Side-chain swaps in a minibinder against an Achromobacter LprI-like protein

The target is the lysozyme inhibitor LprI-like N-terminal domain-containing protein from Achromobacter.

Target sequence: MRIAIMAAAGLMLMQAAGAQAQPQPQLRPIDCSKAATQTDMSMCADQAYRKSDADLNAAYKEVNARLKDDKTALTQFHAAQRAWLFFRDAECAFASAGTSGGSAYPMALSTCLDKLTQARTKELQAYLKCEEGDLTCPVPGKP

Starting binder sequence: PSEEDKRTAQRMLNELGVAFVGIDEDDDEAWDSLERQIVELRDFAAERGLGVVAGLAISLEKIVARLRNM

Folding the sequences together gives this model.
Amino acid sequence: MRIAIMAAAGLMLMQAAGAQAQPQPQLRPIDCSKAATQTDMSMCADQAYRKSDADLNAAYKEVNARLKDDKTALTQFHAAQRAWLFFRDAECAFASAGTSGGSAYPMALSTCLDKLTQARTKELQAYLKCEEGDLTCPVPGKP
Amino acid sequence: PSEEDKRTAQRMLNELGVAFVGIDEDDDEAWDSLERQIVELRDFAAERGLGVVAGLAISLEKIVARLRNM
Repeated sequence: MRIAIMAAAGLMLMQAAGAQAQPQPQLRPIDCSKAATQTDMSMCADQAYRKSDADLNAAYKEVNARLKDDKTALTQFHAAQRAWLFFRDAECAFASAGTSGGSAYPMALSTCLDKLTQARTKELQAYLKCEEGDLTCPVPGKP
Repeated sequence: PSEEDKRTAQRMLNELGVAFVGIDEDDDEAWDSLERQIVELRDFAAERGLGVVAGLAISLEKIVARLRNM
């Protein structure tokens, strides 16, 4: 398991610059269909990511509940999810590195995180829909 | 940031990744050690102007805190 993570981590360090993604206080409601400034766009991208991250965690908890009586599968699922979480953050740090040091960096980072998180959430949700007896699905059906 | 700082942050991040993915979730000392490693990387990266790495460490801090409390 160690090898794949080390390769992803190496790429991010080549691009280090001074910009950071910062949580921004919610000063007033923003209609994200009309976001025009970079500040508004960054806040909206962060909001979208926070929503998809919450959806992921909800799906993760449901898969855990389905696996509660299979310690081996639960351990494997937890390890897979940890590996995926590290990959997501490393990939998005790499993918957004060209904007580091600029005002577009927080938006680029949050957009990448949101995209990957939505896709993973759909994968976990698909596990929750496995039919009984499907040997290609590692998650038992709902009791 | 110097080339040496980048190499140091790379080593710290590699070690952190191995520890995070392979953690024994029932071992509280392992979780404590992982959290210390993340804080060390965050502080090192921020002090040396490695903003992308510092941001990654901040995100990992939140992830680890959440997973530990599930």

All structures and binding outcomes here are computed predictions, and none comes from an experiment.

Round 1 puts G17E in the binder's first helix and G51R in its third, and computed binding goes down. Gly17 only grazes target Phe86, whereas Glu17 rests against it. Position 51 has no lasting target contact as either residue. The binder shifts on the target. A carboxylate may be a poor neighbor for an aromatic ring, but the two swaps are not tested separately. The starting design remains the current lead.

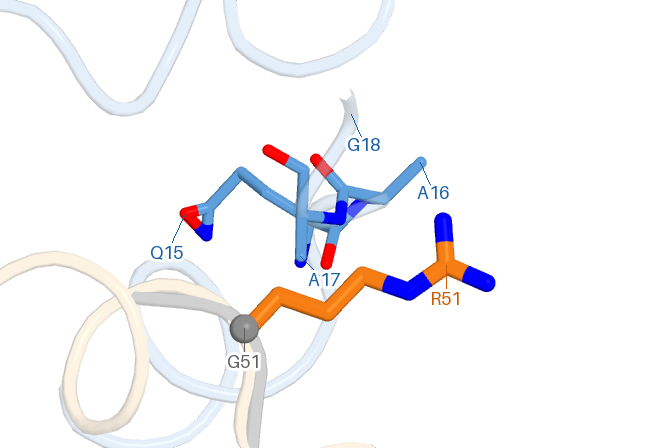
G51R near target Gln15, Ala16, Ala17 and Gly18, with the old binder laid onto the new pose, the old side chain gray, the new one orange and target residues blue. Only one of the repeated predictions is pictured each time, with dashes for its possible hydrogen bonds; the discussion ignores those that don't recur across predictions.

Round 2 pairs V18D in helix 1 with V52M in helix 3, and the calculation strongly disfavors the result. Binder Val18 makes no consistent target contact, while Val52 sits against target Ala93 and Tyr105. The variant cannot be placed reliably, so its contacts are unknown. Aspartate may weaken the helix, or methionine may be too long for the space valine fills. Both swaps are dropped.

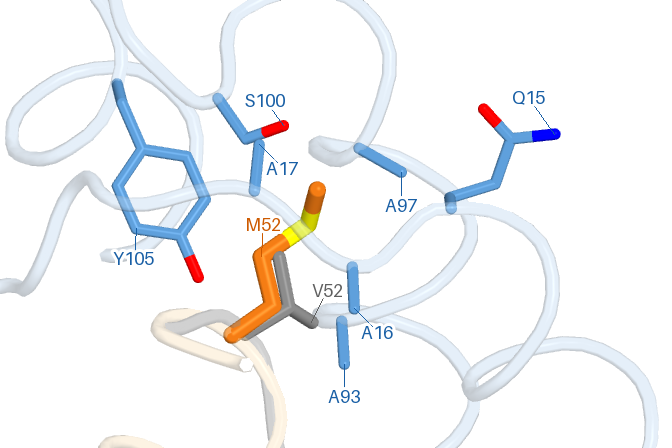
V52M, with the variant laid onto the earlier pose, near target Ala93, Ala97, Ser100 and Tyr105.

Round 3 makes I63V and L67E, both in helix 3, and gives a better predicted binder. Val63, one carbon smaller than isoleucine, keeps the contact with target Leu85. Position 67 moves from target Tyr60 to Leu85 as the pose shifts. Binder Met70 loses target Lys61, and binder Arg66 comes near the like charge of target Arg88. These contacts do not readily explain the gain, and neither swap can take the credit alone. Both enter the current lead.

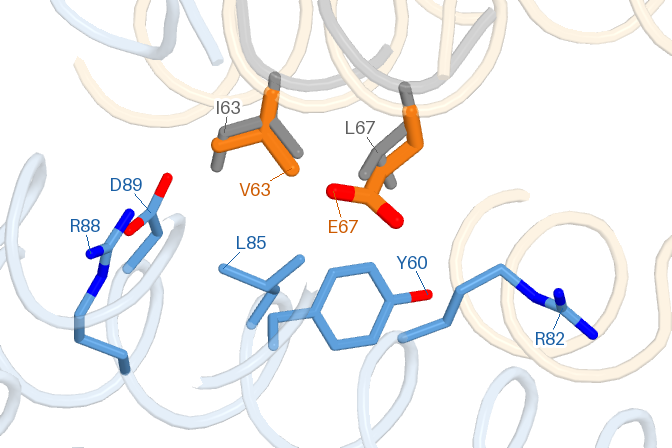
L67E and I63V, with the old binder laid onto the new pose, among target Tyr60, Arg82, Leu85, Arg88 and Asp89.

Round 4 combines I23L, in the loop after helix 1, with K62P in helix 3. Computed binding falls sharply. Leu23 keeps the backbone hydrogen bond to target Arg82 but loses isoleucine's packing against it. Lys62 has no steady partner on the target, while Pro62 touches target Met6. Proline lacks the amide hydrogen that a helix needs, so a distorted helix 3 is a plausible cause. The current lead stands.

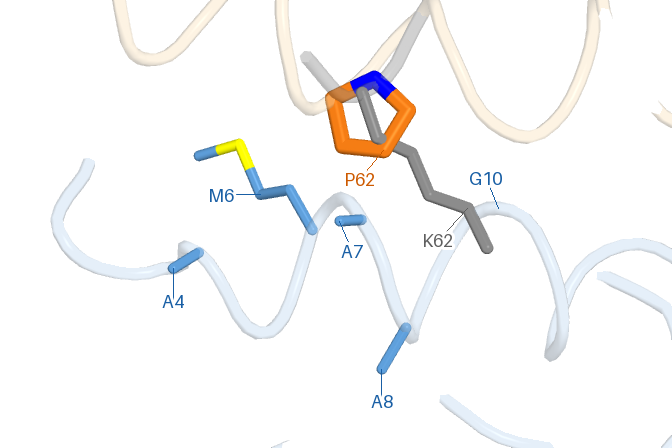
K62P beside target Ala4, Met6, Ala7, Ala8 and Gly10.

Round 5 tries L16F in helix 1, which is predicted to be helpful. Leucine scarcely reaches target Phe86, but phenylalanine packs against it. The larger, flat side chain probably closes a gap and covers more of the target's nonpolar ring. Phe16 is carried forward.

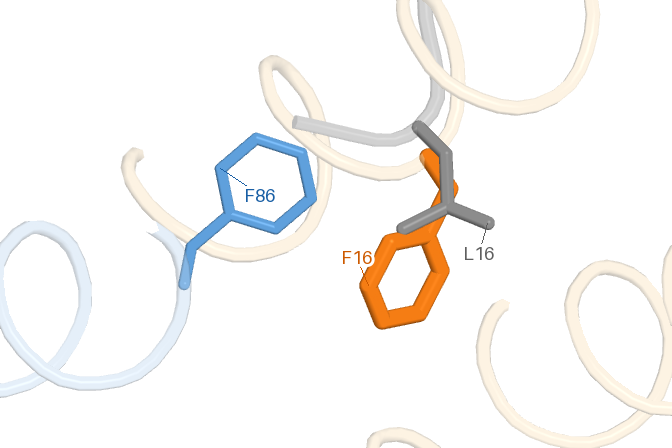
L16F next to target Phe86.

Round 6 introduces L56R in helix 3, and computed binding goes up by a large margin. Leu56 lies against target Asp89, Ala90 and Ala93. Arg56 keeps the Ala93 contact and forms a salt bridge with Asp89. Arginine seems to suit this mixed patch because its aliphatic stem can cover the alanine while its charged tip pairs with an acid that leucine cannot satisfy.

Nearby contacts adjust. Binder Phe20 gains target Leu85, binder Asp26 forms a salt bridge with target Lys71, and binder Val52 trades target Ala93 for Tyr105. Binder Ser59 gives up its hydrogen bond to Asp89, and binder Glu25 stops packing against target Arg82. Arg56 joins the current lead.

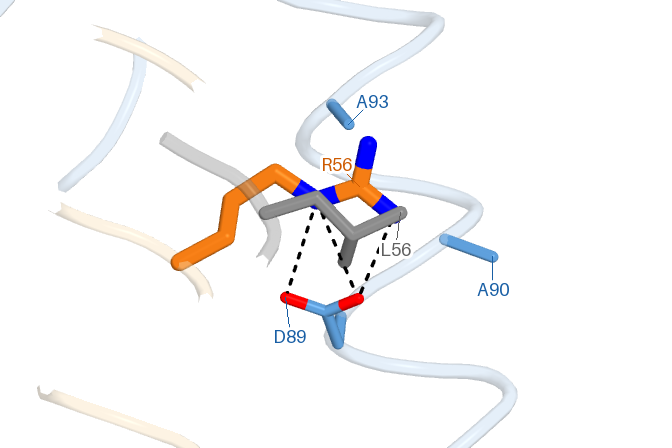
L56R with target Asp89, Ala90 and Ala93.

Round 7 brings together F20L in helix 1 and E25V in the following loop, making a far poorer predicted binder. In the current lead, Phe20 lies against target Arg82 and Leu85, and its backbone hydrogen-bonds to Arg82. Glu25 hydrogen-bonds to target Thr75 and His78, leans on His78 and forms a salt bridge with Arg82. No dependable pose emerges for the variant. Valine cannot make those polar bonds and leucine offers less surface than the ring, so either loss could matter. Neither swap is kept.

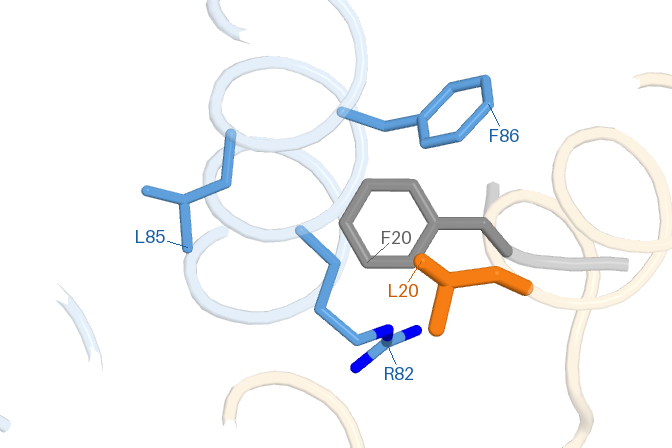
F20L with target Arg82, Leu85 and Phe86.

Round 8 reverses a charge near the end of helix 3 with E67K, which is predicted to be very harmful. In the current lead, Glu67 now hydrogen-bonds to target Tyr60 and touches both Tyr60 and Leu85. With lysine, the binder's placement becomes uncertain. Repulsion from nearby target Arg82 is one possible reason, and Glu67 stays.

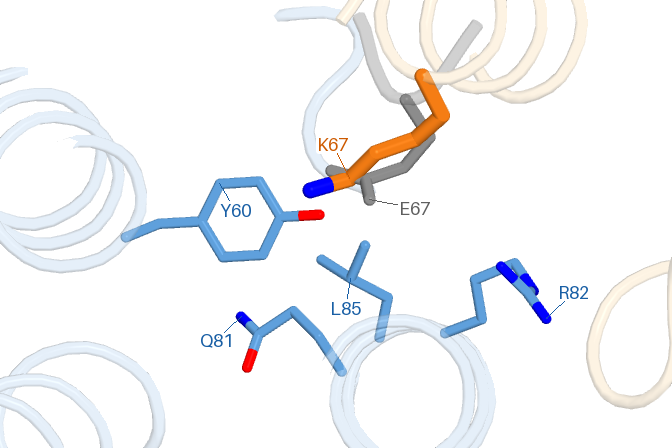
E67K among target Tyr60, Gln81, Arg82 and Leu85.

Round 9 replaces two charged residues with amides, E25Q in the loop and R66N in helix 3. The pair is heavily disfavored by the calculation. Binder Glu25 forms a salt bridge with target Arg82, while binder Arg66 forms one with target Asp53 and rests on target Asn57. The variant has no trustworthy pose to inspect. Amides can hydrogen-bond but cannot form ion pairs, which suggests that at least one of these charges matters. The current lead is unchanged.

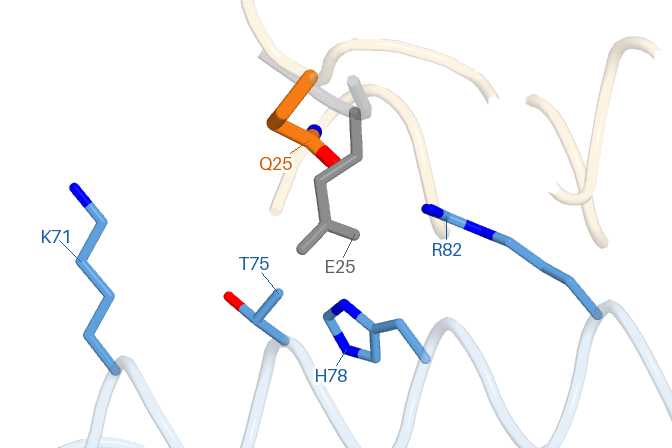
E25Q with target Lys71, Thr75, His78 and Arg82.

Round 10 shortens a helix 3 side chain with E67D, and computed binding drops steeply. Where glutamate reaches target Tyr60 and Leu85, aspartate packs and pairs with target Arg82 in a shifted pose. Binder Phe20 and Val21 lose their backbone hydrogen bonds to Arg82, and Phe20 leaves Leu85. New contacts from binder Val21 to Arg82 and from binder Met70 to target His78 apparently do not compensate. Aspartate may be too short for the Tyr60 and Leu85 patch, and its new salt bridge may compete with the existing hold on Arg82. The swap is set aside.

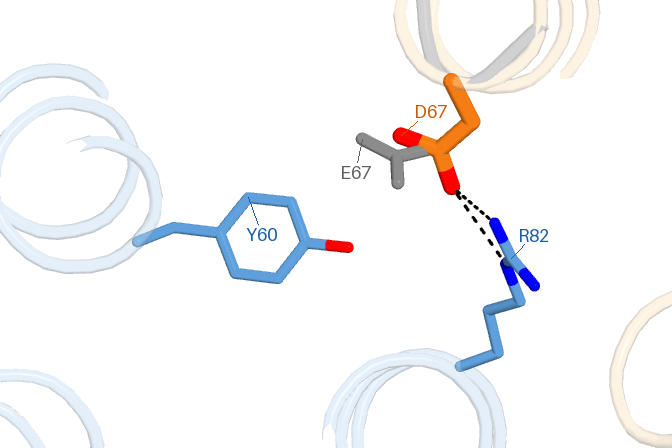
E67D, with the old binder laid onto the new pose, near target Tyr60 and Arg82.

Round 11 couples F20L with R66E, and the variant is a much poorer predicted binder. Leu20 still touches target Arg82 but loses the backbone hydrogen bond and the contact with target Leu85. Position 66, now negative, leaves target Asp53 and Asn57 for a salt bridge with target Lys61. The pose changes, bringing binder Lys6 to target Ser100 and Tyr105, while binder Phe16 comes off target Phe86 and binder Val21 off target Arg82 and Ala83. Repulsion from Asp53 could drive this, though F20L may share the blame. Both are discarded.

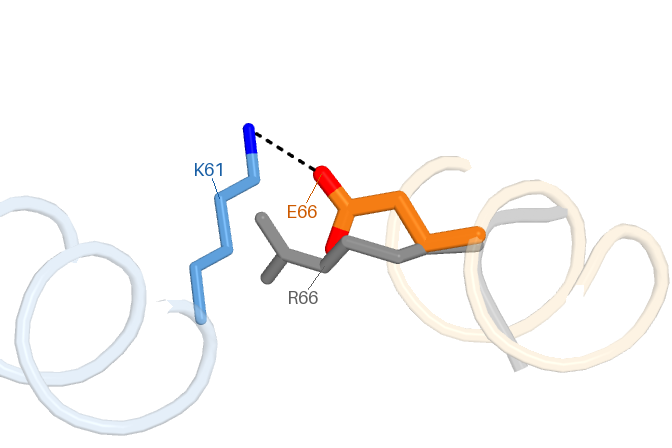
R66E, with the old binder laid onto the new pose, beside target Lys61.

Round 12 tests E67I, and computed binding holds about level. Isoleucine cannot make glutamate's hydrogen bond to target Tyr60, yet it still covers Tyr60 and Leu85, and binder Met70 picks up target Asn57. Packing on this patch therefore seems to matter more than a negative charge. The current lead keeps Glu67.

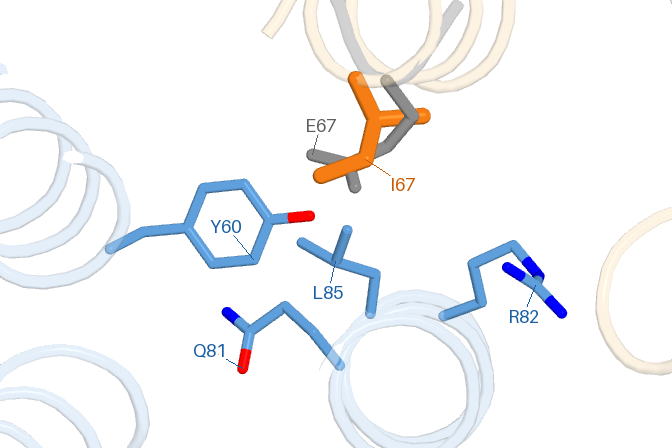
E67I among target Tyr60, Gln81, Arg82 and Leu85.

Round 13 makes I23L in the loop and M70Q at the binder's C-terminus. Together they are predicted to be harmless, with no clear gain. Leu23 retains both the backbone hydrogen bond and the packing with target Arg82, and Gln70 lies on target Tyr60 as methionine does. Since I23L is tolerated here, proline is the likelier cause of the loss in round 4. Neither swap is adopted.

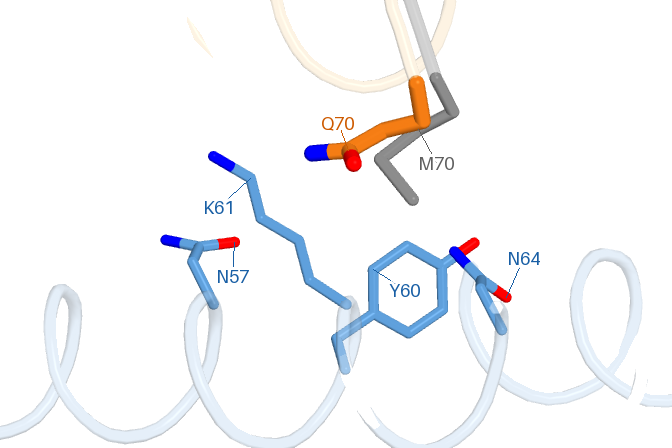
M70Q with target Asn57, Tyr60, Lys61 and Asn64.

Round 14 trims a helix 3 residue with L60V, which the calculation strongly disfavors. Leu60 rests against target Asp89, whereas Val60 has no stable contact with the target. The binder moves, its Ile23 loses the backbone hydrogen bond to target Arg82, and its Glu67 stops packing on target Tyr60. Valine is shorter and less suited to helices, and either property could unsettle the way helix 3 sits. Leu60 is retained.

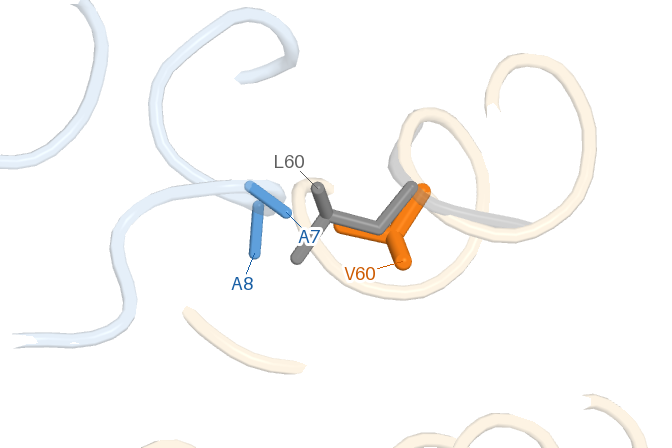
L60V, with the old binder laid onto the new pose, near target Ala7 and Ala8.

Round 15 changes the loop twice, with I23T and E25L, and computed binding goes far down. Thr23 keeps only the backbone hydrogen bond to target Arg82. Leu25 still touches target His78 but has none of glutamate's polar bonds. In the altered pose, binder Val21, Trp31 and Glu67 gain contacts with Arg82, but Val21 loses its backbone hydrogen bond there and binder Arg56 loses its salt bridge to target Asp89. As in rounds 7 and 9, the result fits a need for Glu25 without isolating it. The current lead stays.

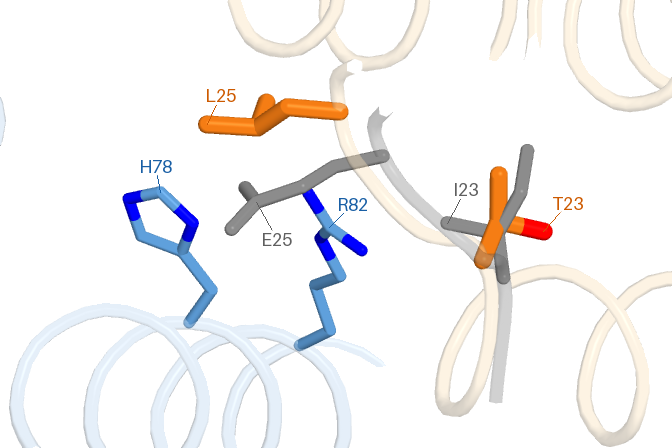
E25L and I23T, with the old binder laid onto the new pose, beside target His78 and Arg82.

Round 16 restores a starting residue with E67L, and the calculation shows no real preference. Leu67 covers target Tyr60 and Leu85 without the hydrogen bond. Binder Phe20, Glu25 and Arg56 add packing against target Phe86, Arg82 and Asp89, respectively. Glutamate thus looks dispensable in this background. That hints at a role for I63V in round 3, although the design has changed since then. The swap is not carried forward.

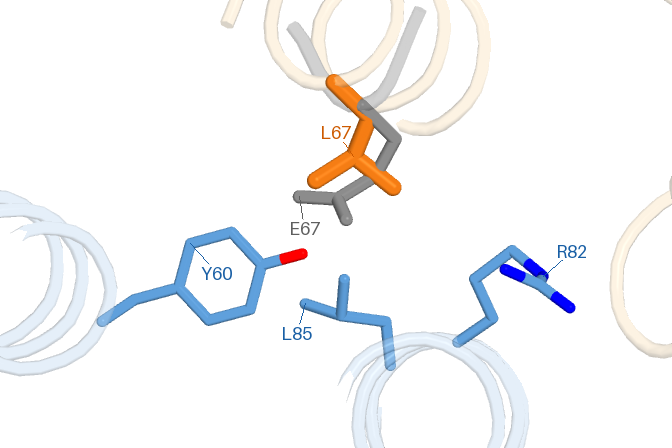
E67L with target Tyr60, Arg82 and Leu85.

The best design overall is the one reached in round 6, carrying L16F, L56R, I63V and L67E. It is a far better predicted binder than the start, and its interface is modelled with confidence.

Final binder sequence: PSEEDKRTAQRMLNEFGVAFVGIDEDDDEAWDSLERQIVELRDFAAERGLGVVAGRAISLEKVVARERNM

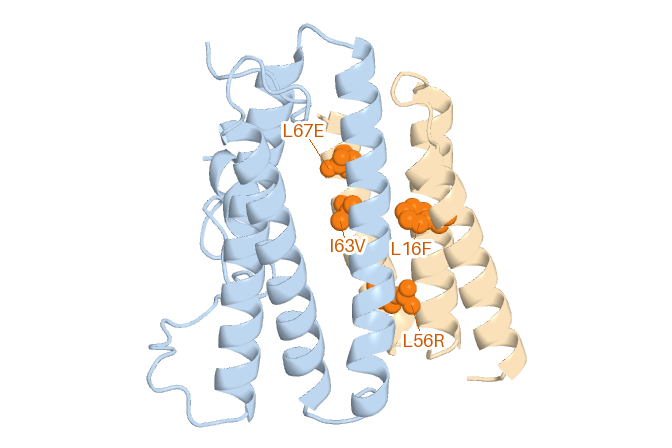
The whole final complex, with the target pale blue, the binder pale orange and the side chains that differ from the start shown as orange spheres.

Against this target, the predictions favor a binder that pairs with the charged residues while covering the nonpolar surface between them. The clearest gains come from arginine at binder position 56, facing target Asp89 and Ala93, and phenylalanine at 16, facing target Phe86. The favored pose holds target Arg82 through the backbone of binder residues 20, 21 and 23 and a salt bridge from Glu25, which also bonds to target Thr75 and His78. Binder Phe20, Glu25 and Arg66, the partner of target Asp53, look worth keeping, although each is changed only alongside another swap.

Along helix 3, the predictions favor leucine over valine at 60 and accept valine at 63. At 67 they favor a side chain that spans target Tyr60 and Leu85, with glutamate, isoleucine and leucine serving about equally, and they disfavor lysine and aspartate. Leucine at 23 and glutamine at 70 are tolerated together. Proline within helix 3 is probably best avoided, as are the pairs G17E with G51R and V18D with V52M. A new salt bridge brings no predicted benefit in the variants that also lose backbone hydrogen bonds to target Arg82.